Mutating a minibinder against a peptidase S24/S26 domain protein

The target was a peptidase S24/S26A/S26B/S26C domain-containing protein from the Terrabacteria group. Its site comprised a helix near the N-terminus, an adjoining exposed strand, and nearby strand and loop residues, several of them basic.

Target sequence: MSNINEVVRLMYEAFDDNLDFSFPINGSSMQPFLYKDDIVRLRKCHMAYPGDIVFYKHGDNYILHRVVRVNKDGSYNIVGDHQTKCDLNVDSSMIIGVVVAYKKRNQKKYNPLKGIRYFIYHHLVRLKLVRFLNSKLF

The starting binder had 71 residues: MKKVSQKDLDKFAKKLKKKYPSFFVTIKIEDGKIIVSFSNDSDSFELSIKKTDQEKLEKIVEKFLKKLSKL

Predicted starting complex, target first:
């Protein structure tokens, strides 16, 4: 398997060419929205908003989680849908890309994050239901 | 600008298979975008390319394959 740092360098090269970059996700922290081997399509991120799913560096790790707050200084609070512990005040320079579409492993086509399903899920996050459930369950 | 055809993309993919035999590359037109899928033993990823011509597309794809072949 290739080093994740080399994959990230390829992501940045794609973004420099104004291309979107897709890869299969690994892990369970975005359940029930995304499962292992679901494919996400990333786009260069200029600014993220609450409800967006971002790919970012935190310490030595690369993480795909959801923005739950944009702080006054422009930093982000980010947490996995299946988790309760937020990464607080993540600097905007740590954001590599934003998810614009996804494809479940048994599907042939991508689901855009601006469709009705995404719109409903995005509003649930803005109504604090996801964050509230995260605080109650974890 | 000349639109890219699937026939031209298939021809290019065959050329790439000969030049980079360790990679599986597929190129398809979907929803007005060109989807280039790359895979080998270690990696699988896709590029989504909006509005391009065949010449620019080929340069982009070969750039990425060249970098992958060095890993």
């Amino acid at each position: 398997m290739s080093n994740i740092n080399e994959v990230v360098r390829l992501m940045y090269e794609a973004f420099d060419d104004n291309l979107d970059f897709s890869f299969p996700i690994n892990g369970s922290s975005m359940q029930p929205f995304l499962y292992k081997d679901d494919i996400v399509r990333l786009r260069k991120c200029h600014m993220a908003y609450p409800g967006d799913i971002v790919f970012y560096k935190h310490g030595d790790n690369y993480i795909l989680h959801r923005v739950v707050r944009v702080n006054k200084d422009g930093s982000y609070n980010i947490v996995g849908d299946h988790q309760t512990k937020c990464d607080l005040n993540v600097d905007s320079s740590m954001i590599i890309g934003v998810v614009v579409a996804y494809k479940k492993r048994n599907q042939k086509k991508y689901n855009p994050l601006k469709g009705i399903r995404y719109f409903i899920y995005h509003h649930l996050v803005r109504l604090k239901l996801v964050r509230f459930l995260n605080s109650k369950l974890f | 600008m000349k639109k890219v055809s699937q026939k031209d993309l298939d021809k290019f993919a065959k050329k790439l298979k000969k030049k980079y035999p360790s990679f599986f590359v597929t190129i398809k037109i979907e929803d007005g975008k060109i989807i280039v899928s790359f895979s080998n033993d270690s990696d699988s990823f896709e590029l989504s390319i909006k509005k391009t011509d065949q010449e620019k597309l080929e340069k982009i794809v070969e750039k990425f394959l060249k970098k992958l072949s060095k890993l």

The binder's third strand paired with the target's backbone at Asp20 and Ser22, while its second helix lay against target Leu10, Glu13, Ala14 and Asp17. All structures and binding outcomes here were computed, and none was measured. Each step mutated the best design so far, called the reference, and was compared with it.

Step 1 put alanine in place of binder Lys67, which was predicted to hinder binding. From the second helix, the lysine had packed against target Leu10 and Glu13 and formed a salt bridge with Glu13. Alanine only grazed Arg9 and Leu10, so the loss of both reach and charge was the likely cost.

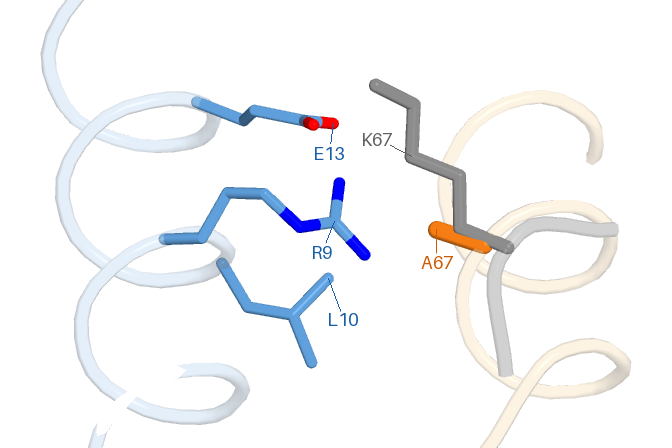
Alanine in place of Lys67 near target Arg9, Leu10 and Glu13, with the old side chain gray, the new one orange and target residues blue. In every panel, a dashed line is a polar contact in that particular model; some don't hold up in repeat predictions, and the text doesn't count them.

In step 2, with aspartate in place of Glu46 on the binder's third strand, predicted binding was weaker than for the reference. Aspartate kept the backbone pairing with target Ser22 and the hydrogen bond to Tyr110. It lost the salt bridge to Lys103, probably because it is one carbon shorter.

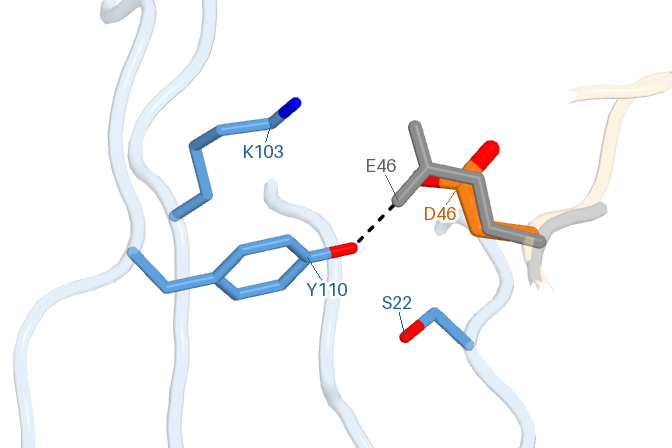
Aspartate in place of Glu46, with target Ser22, Lys103 and Tyr110.

Step 3 placed leucine at binder Phe45, and modelled binding moved downward. The phenylalanine had reached from the third strand to both Leu10 on the target's helix and Phe21 on its strand. Leucine held only Phe21, suggesting that the larger ring filled this hydrophobic space better.

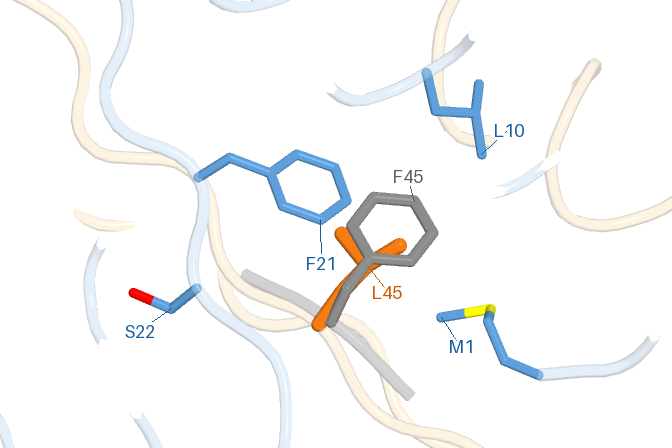
Leucine in place of Phe45, with target Leu10 and Phe21.

In step 4, asparagine in place of binder Leu47 was predicted to hinder binding severely. The leucine had rested on target Phe21, and the mutant could not be placed reliably on the target. A polar amide is similar in size but would be costly to bury beside an aromatic ring.

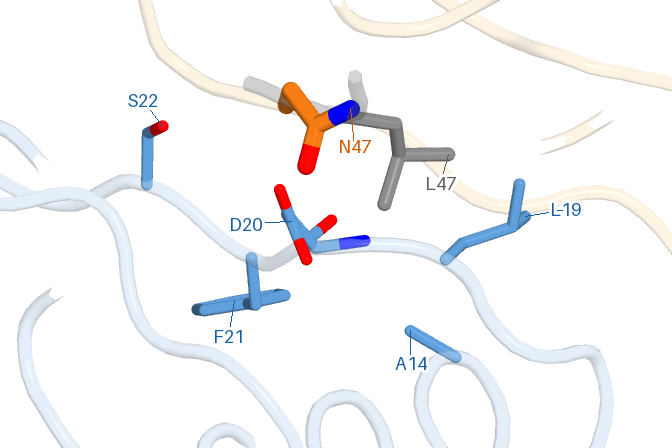
Asparagine in place of Leu47, with target Ala14, Leu19 and Phe21.

Step 5 combined leucine in place of Asp43, tyrosine in place of Glu46 and tryptophan in place of Leu47, all on the binder's third strand. Predicted binding was far weaker than for the reference. The original residues had contacted target Ser2, Lys103 and Phe21 respectively, and no dependable complex emerged without them. Crowding by the new rings was plausible, though no mutation could be singled out.

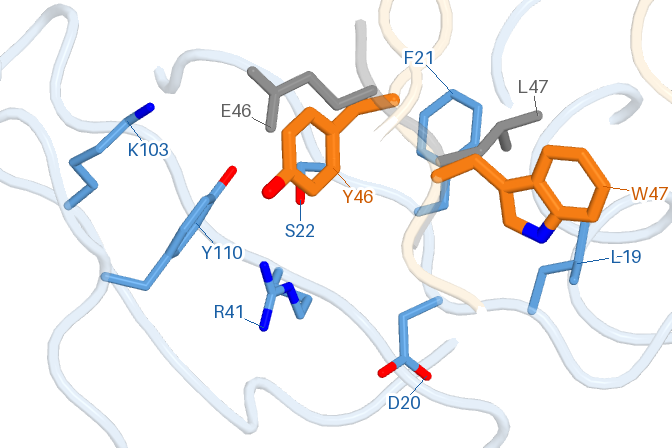
Tyrosine in place of Glu46 and tryptophan in place of Leu47, overlaid on the earlier pose, with target Phe21, Lys103 and Tyr110.

Step 6 put alanine in place of binder Ile27, Lys67 and Ser69, and computed binding fell. Positions 27 and 69 had no lasting target contact before or after. Ala67 packed on target Leu10 but lost the Glu13 salt bridge, and binder Lys63 switched from Asp17 to Glu13. As in step 1, removing Lys67 could have been enough to explain the result.

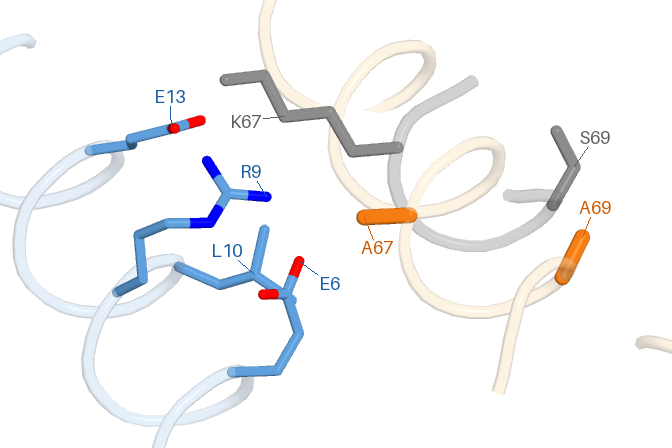
Alanine in place of Lys67 and Ser69, with target Arg9, Leu10 and Glu13.

In step 7, threonine in place of binder Ser48 was predicted to help binding greatly. This third-strand residue kept its backbone bond to target Asp20 and its packing on Arg41, and added a hydrogen bond to Arg41. Threonine's branched side chain favors strands and may have held the hydroxyl in a better position. Binder Lys28 also gained a hydrogen bond to the backbone of target Lys108, and binder Lys33 no longer sat close to the like-charged Arg41. This design became the reference.

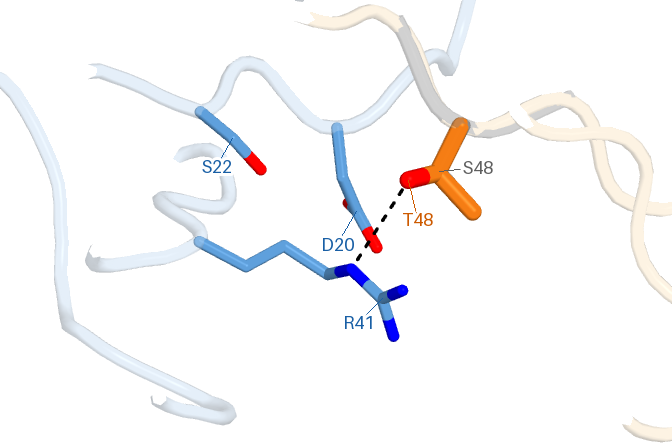
Threonine in place of Ser48, with target Asp20, Ser22 and Arg41.

Step 8 gave the binder glycine in place of Ser42, asparagine in place of Leu47 and arginine in place of Lys63. Predicted binding was much weaker than for the reference. Gly42 still skimmed target Met1 and Arg63 kept the Asp17 salt bridge. Asn47, however, packed on Leu19 instead of Phe21, and binder Phe64 left target Glu13 and Ala14 for Phe21. Step 4 made the asparagine the main suspect.

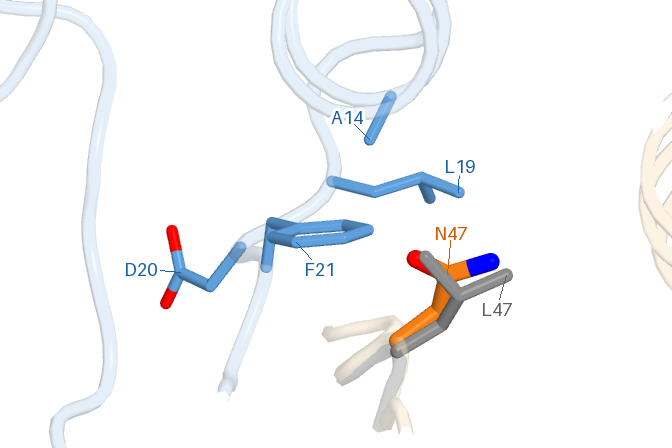
Asparagine in place of Leu47, with target Ala14, Leu19 and Phe21.

Step 9 put valine in place of Ile35 on the binder's second strand, and modelled binding moved neither up nor down. Isoleucine had lightly touched target Arg41 and Tyr110, and valine brushed only Arg41. Some nearby contacts with the target's Lys108 and Lys109 lapsed, but the missing methyl group seemed to matter little.

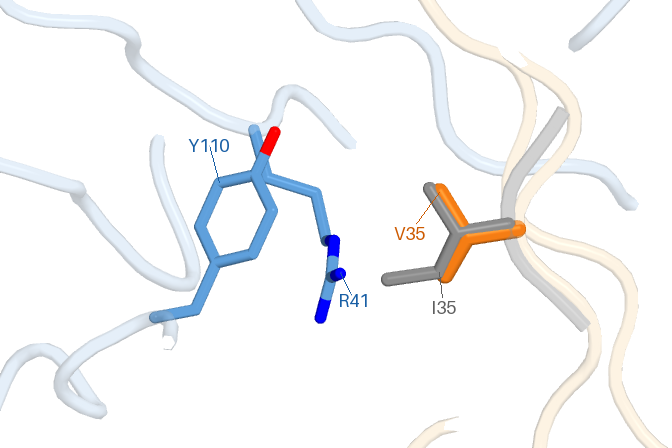
Valine in place of Ile35, with target Arg41 and Tyr110.

In step 10, lysine in place of Leu71, the binder's last residue, was predicted to be binding-neutral. It kept the packing on target Glu6 and added a salt bridge, while binder Lys67 lost its packing on Leu10. An ion pair at a chain end may gain little over contact with water. The step 7 design remained the reference.

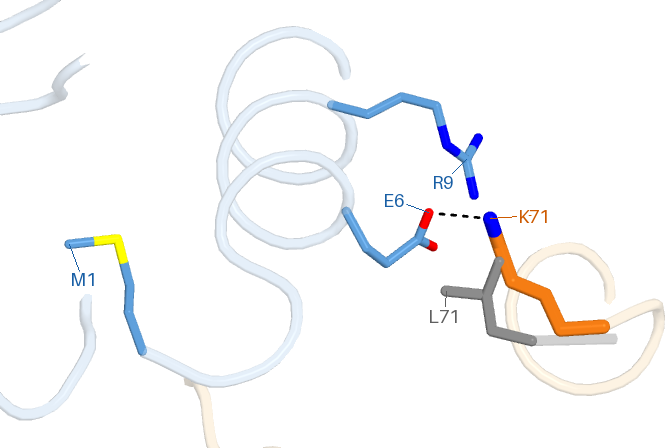
Lysine in place of Leu71, with target Met1, Glu6 and Arg9.

Step 11 introduced aspartate in place of both Glu30 and Glu46 and alanine in place of Ile49 in the binder, and predicted binding was weaker than for the reference. On the first strand, Asp30 traded packing on target Lys109 and a hydrogen bond to the Tyr110 backbone for a salt bridge with Lys109. Asp46 again lost Lys103, and Ala49 scarcely reached Leu19, where isoleucine had packed. Any of these shortened side chains could have contributed.

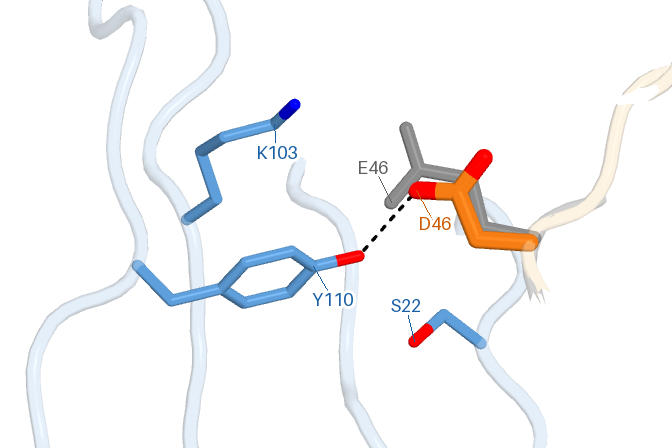
Aspartate in place of Glu46, with target Ser22, Lys103 and Tyr110.

Step 12 put alanine in place of binder Lys67, now alongside Thr48, and computed binding moved downward. The salt bridge with target Glu13 disappeared and only a glancing contact with Leu10 remained. The lysine appeared to matter in this background too.

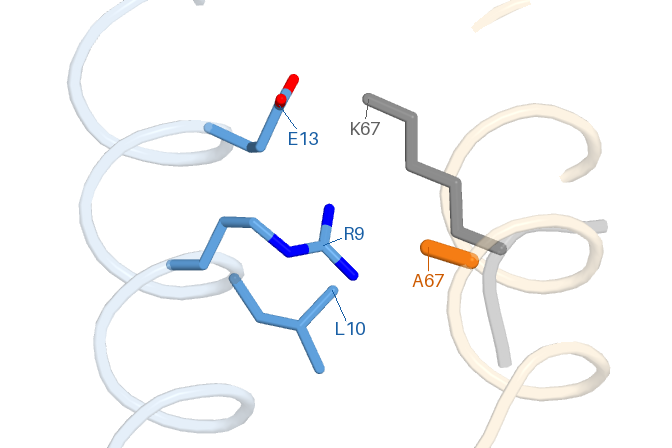
Alanine in place of Lys67, with target Arg9, Leu10 and Glu13.

In step 13, the binder's third strand took leucine in place of Ser44, aspartate in place of Glu46 and methionine in place of Ile49, a combination predicted to help binding. Serine had grazed target Phe23 and Pro24, and leucine extended that light contact to Ser22 and Ile39. Met49 kept the packing on Leu19, while Asp46 lost the Lys103 salt bridge. Binder Lys50 also no longer lay close to target Arg43.

Since Asp46 alone had been unfavorable, the gain probably came from Leu44's added hydrophobic surface, Met49's flexible fit, or both, though neither was isolated. All three mutations were carried into the new reference.

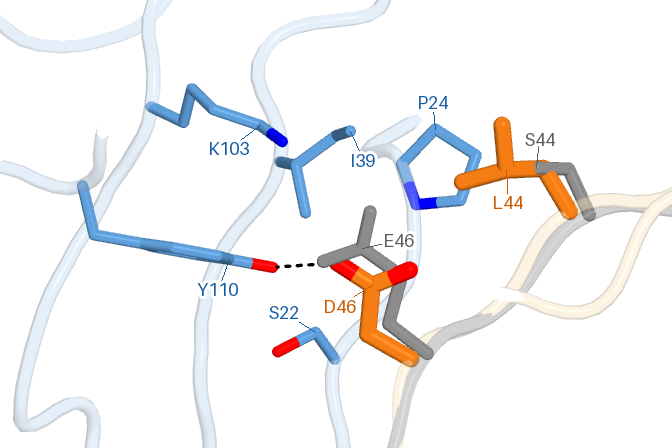
Aspartate in place of Glu46 and leucine in place of Ser44, with target Ser22, Pro24, Ile39, Lys103 and Tyr110.

Step 14 used isoleucine in place of Leu44, glutamate in place of Thr48 and arginine in place of Lys63 in the binder. Predicted binding was far weaker than for the reference. Ile44 and Arg63 kept their predecessors' contacts. Glu48 formed a salt bridge with target Arg41 but put a negative charge beside Asp20, and binder Glu30 lost its bond to the Tyr110 backbone. Repulsion from Asp20 was a plausible cause, although Arg63, also present in step 8, could not be excluded.

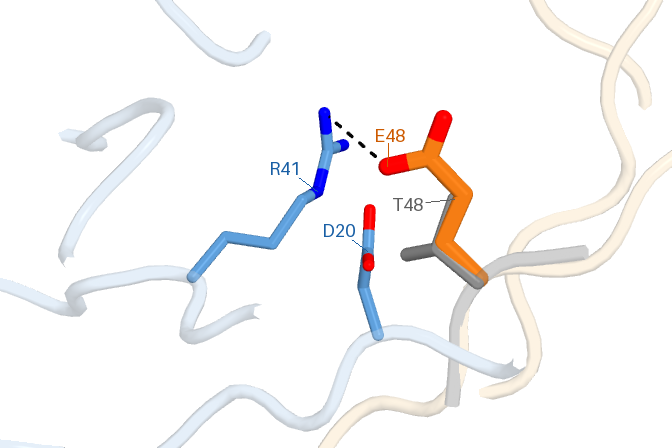
Glutamate in place of Thr48, with target Asp20 and Arg41.

Step 15 put alanine in place of binder Ile27 and lysine in place of both Asp41 and Ser42, and modelled binding stayed about level. Positions 27 and 41 remained without steady target contact. In the loop before the third strand, Lys42 made a backbone hydrogen bond with target Met1, and binder Asp46 reached Lys103. The contacts did not explain why these additions brought no gain.

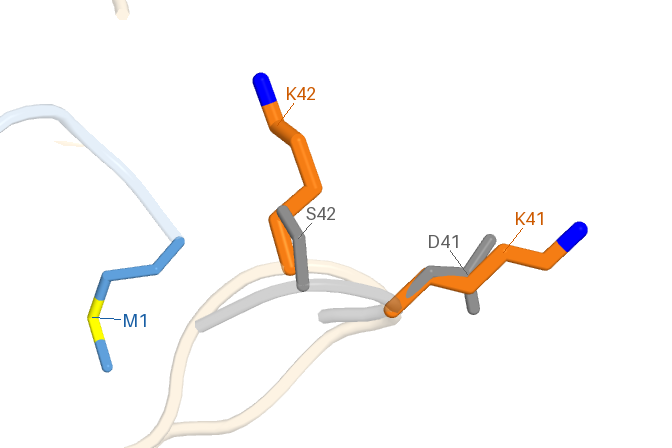
Lysine in place of Ser42 and Asp41, with target Met1.

In step 16, lysine in place of binder Ser42, on its own, was predicted to leave binding essentially unchanged. Like serine, it only brushed target Met1, consistent with a tolerant position at the edge of the interface.

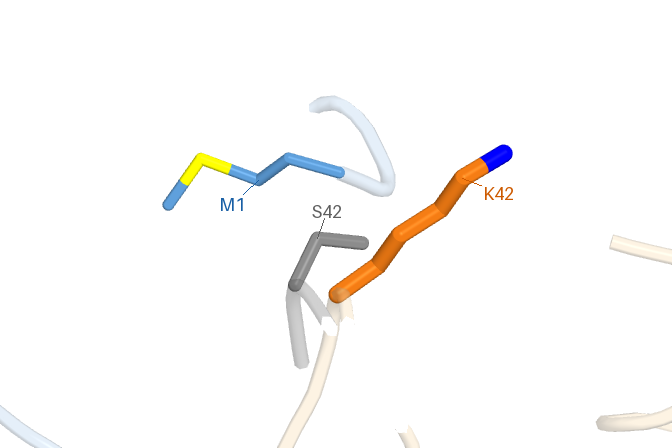
Lysine in place of Ser42, with target Met1.

In step 17, with tyrosine in place of Lys28 on the binder's first strand, predicted binding was about the same as for the reference. The lysine had hydrogen-bonded to the backbone of target Lys108 but sat near the positive Lys103. Tyrosine lay loosely against both and Tyr110, so the lost bond and the relieved repulsion may have cancelled.

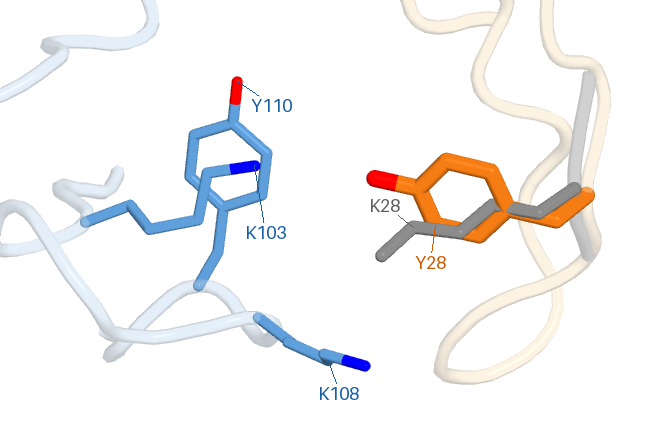
Tyrosine in place of Lys28, with target Lys103, Lys108 and Tyr110.

Step 18 gave the binder phenylalanine in place of Leu44, asparagine in place of Asp46 and aspartate in place of Phe64, and computed binding dropped sharply. No trustworthy pose was obtained. Phe64 had covered target Leu10, Glu13, Ala14 and Leu19 from the second helix, so aspartate would have put a charge into a hydrophobic patch beside an acid. That was the likeliest cause, but extra bulk at 44 and lost charge at 46 could also have contributed.

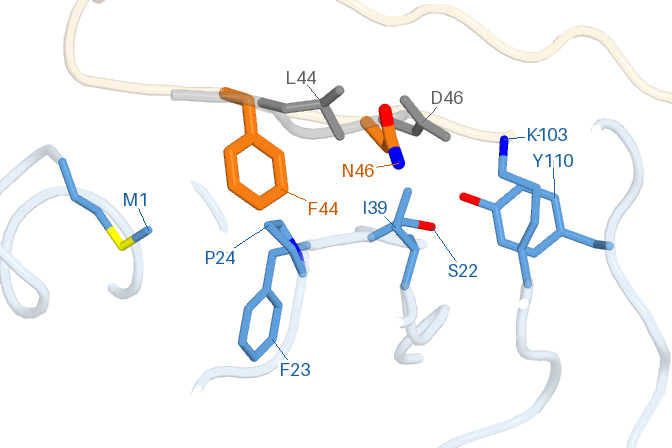
Asparagine in place of Asp46 and phenylalanine in place of Leu44, overlaid on the earlier pose, with target Ser22, Pro24, Ile39, Lys103 and Tyr110.

In step 19, lysine in place of binder Glu30 was predicted to hinder binding greatly. The glutamate had packed on target Lys109 and hydrogen-bonded to the backbone of Tyr110, whereas lysine made only faint contact with Lys109. Lysine cannot accept that hydrogen bond, and the target's lysine-rich loop probably repelled it.

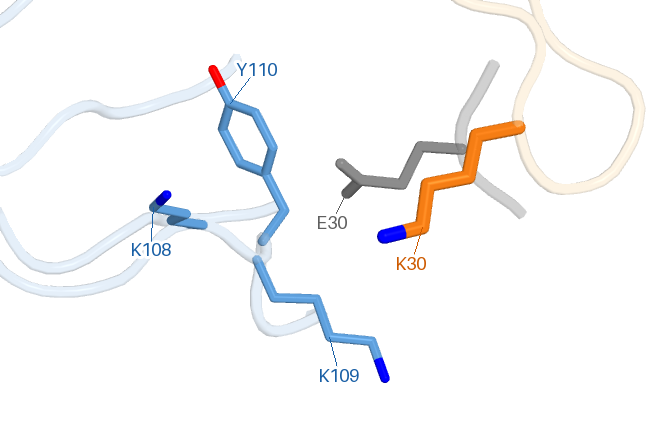
Lysine in place of Glu30, with target Lys108, Lys109 and Tyr110.

The best design overall came from step 13. It carried leucine in place of Ser44, aspartate in place of Glu46, threonine in place of Ser48 and methionine in place of Ile49. Its interface was modelled with confidence, and its predicted binding was far stronger than that of the starting binder.

Final sequence: MKKVSQKDLDKFAKKLKKKYPSFFVTIKIEDGKIIVSFSNDSDLFDLTMKKTDQEKLEKIVEKFLKKLSKL

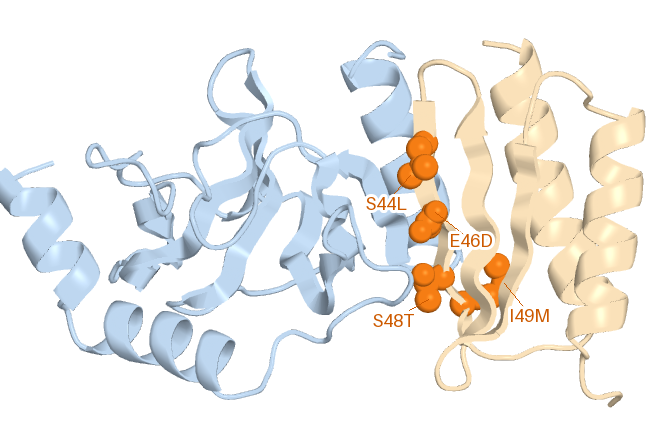
The final complex, with the target pale blue, the binder pale orange and side chains that differ from the start as orange spheres.

For this target, the predictions favored a binder strand paired with the backbone of target Asp20 and Ser22, with hydrophobic side chains covering Leu10, Ala14, Leu19 and Phe21. On the binder, that meant phenylalanine at 45, leucine at 47 and a sizeable nonpolar residue at 49, together with phenylalanine at 64 on the helix. Leucine at 44 and methionine at 49 were supported only in combination.

Around that core, the predictions favored threonine at binder position 48 facing target Arg41, lysine at 67 facing Glu13 and glutamate at 30 facing the Lys109 and Tyr110 loop. Lys63 paired with target Asp17. An acid suited position 46, where glutamate did better than aspartate in the only direct comparison. Binder positions 28, 35, 42 and 71 tolerated the substitutions tried. The predictions argued against a polar residue at 47, a smaller side chain at 45 or 67, and a positive charge at 30. On the weaker evidence of combined mutations, they also argued against acids at 48 or 64 and bulky rings at 46 and 47.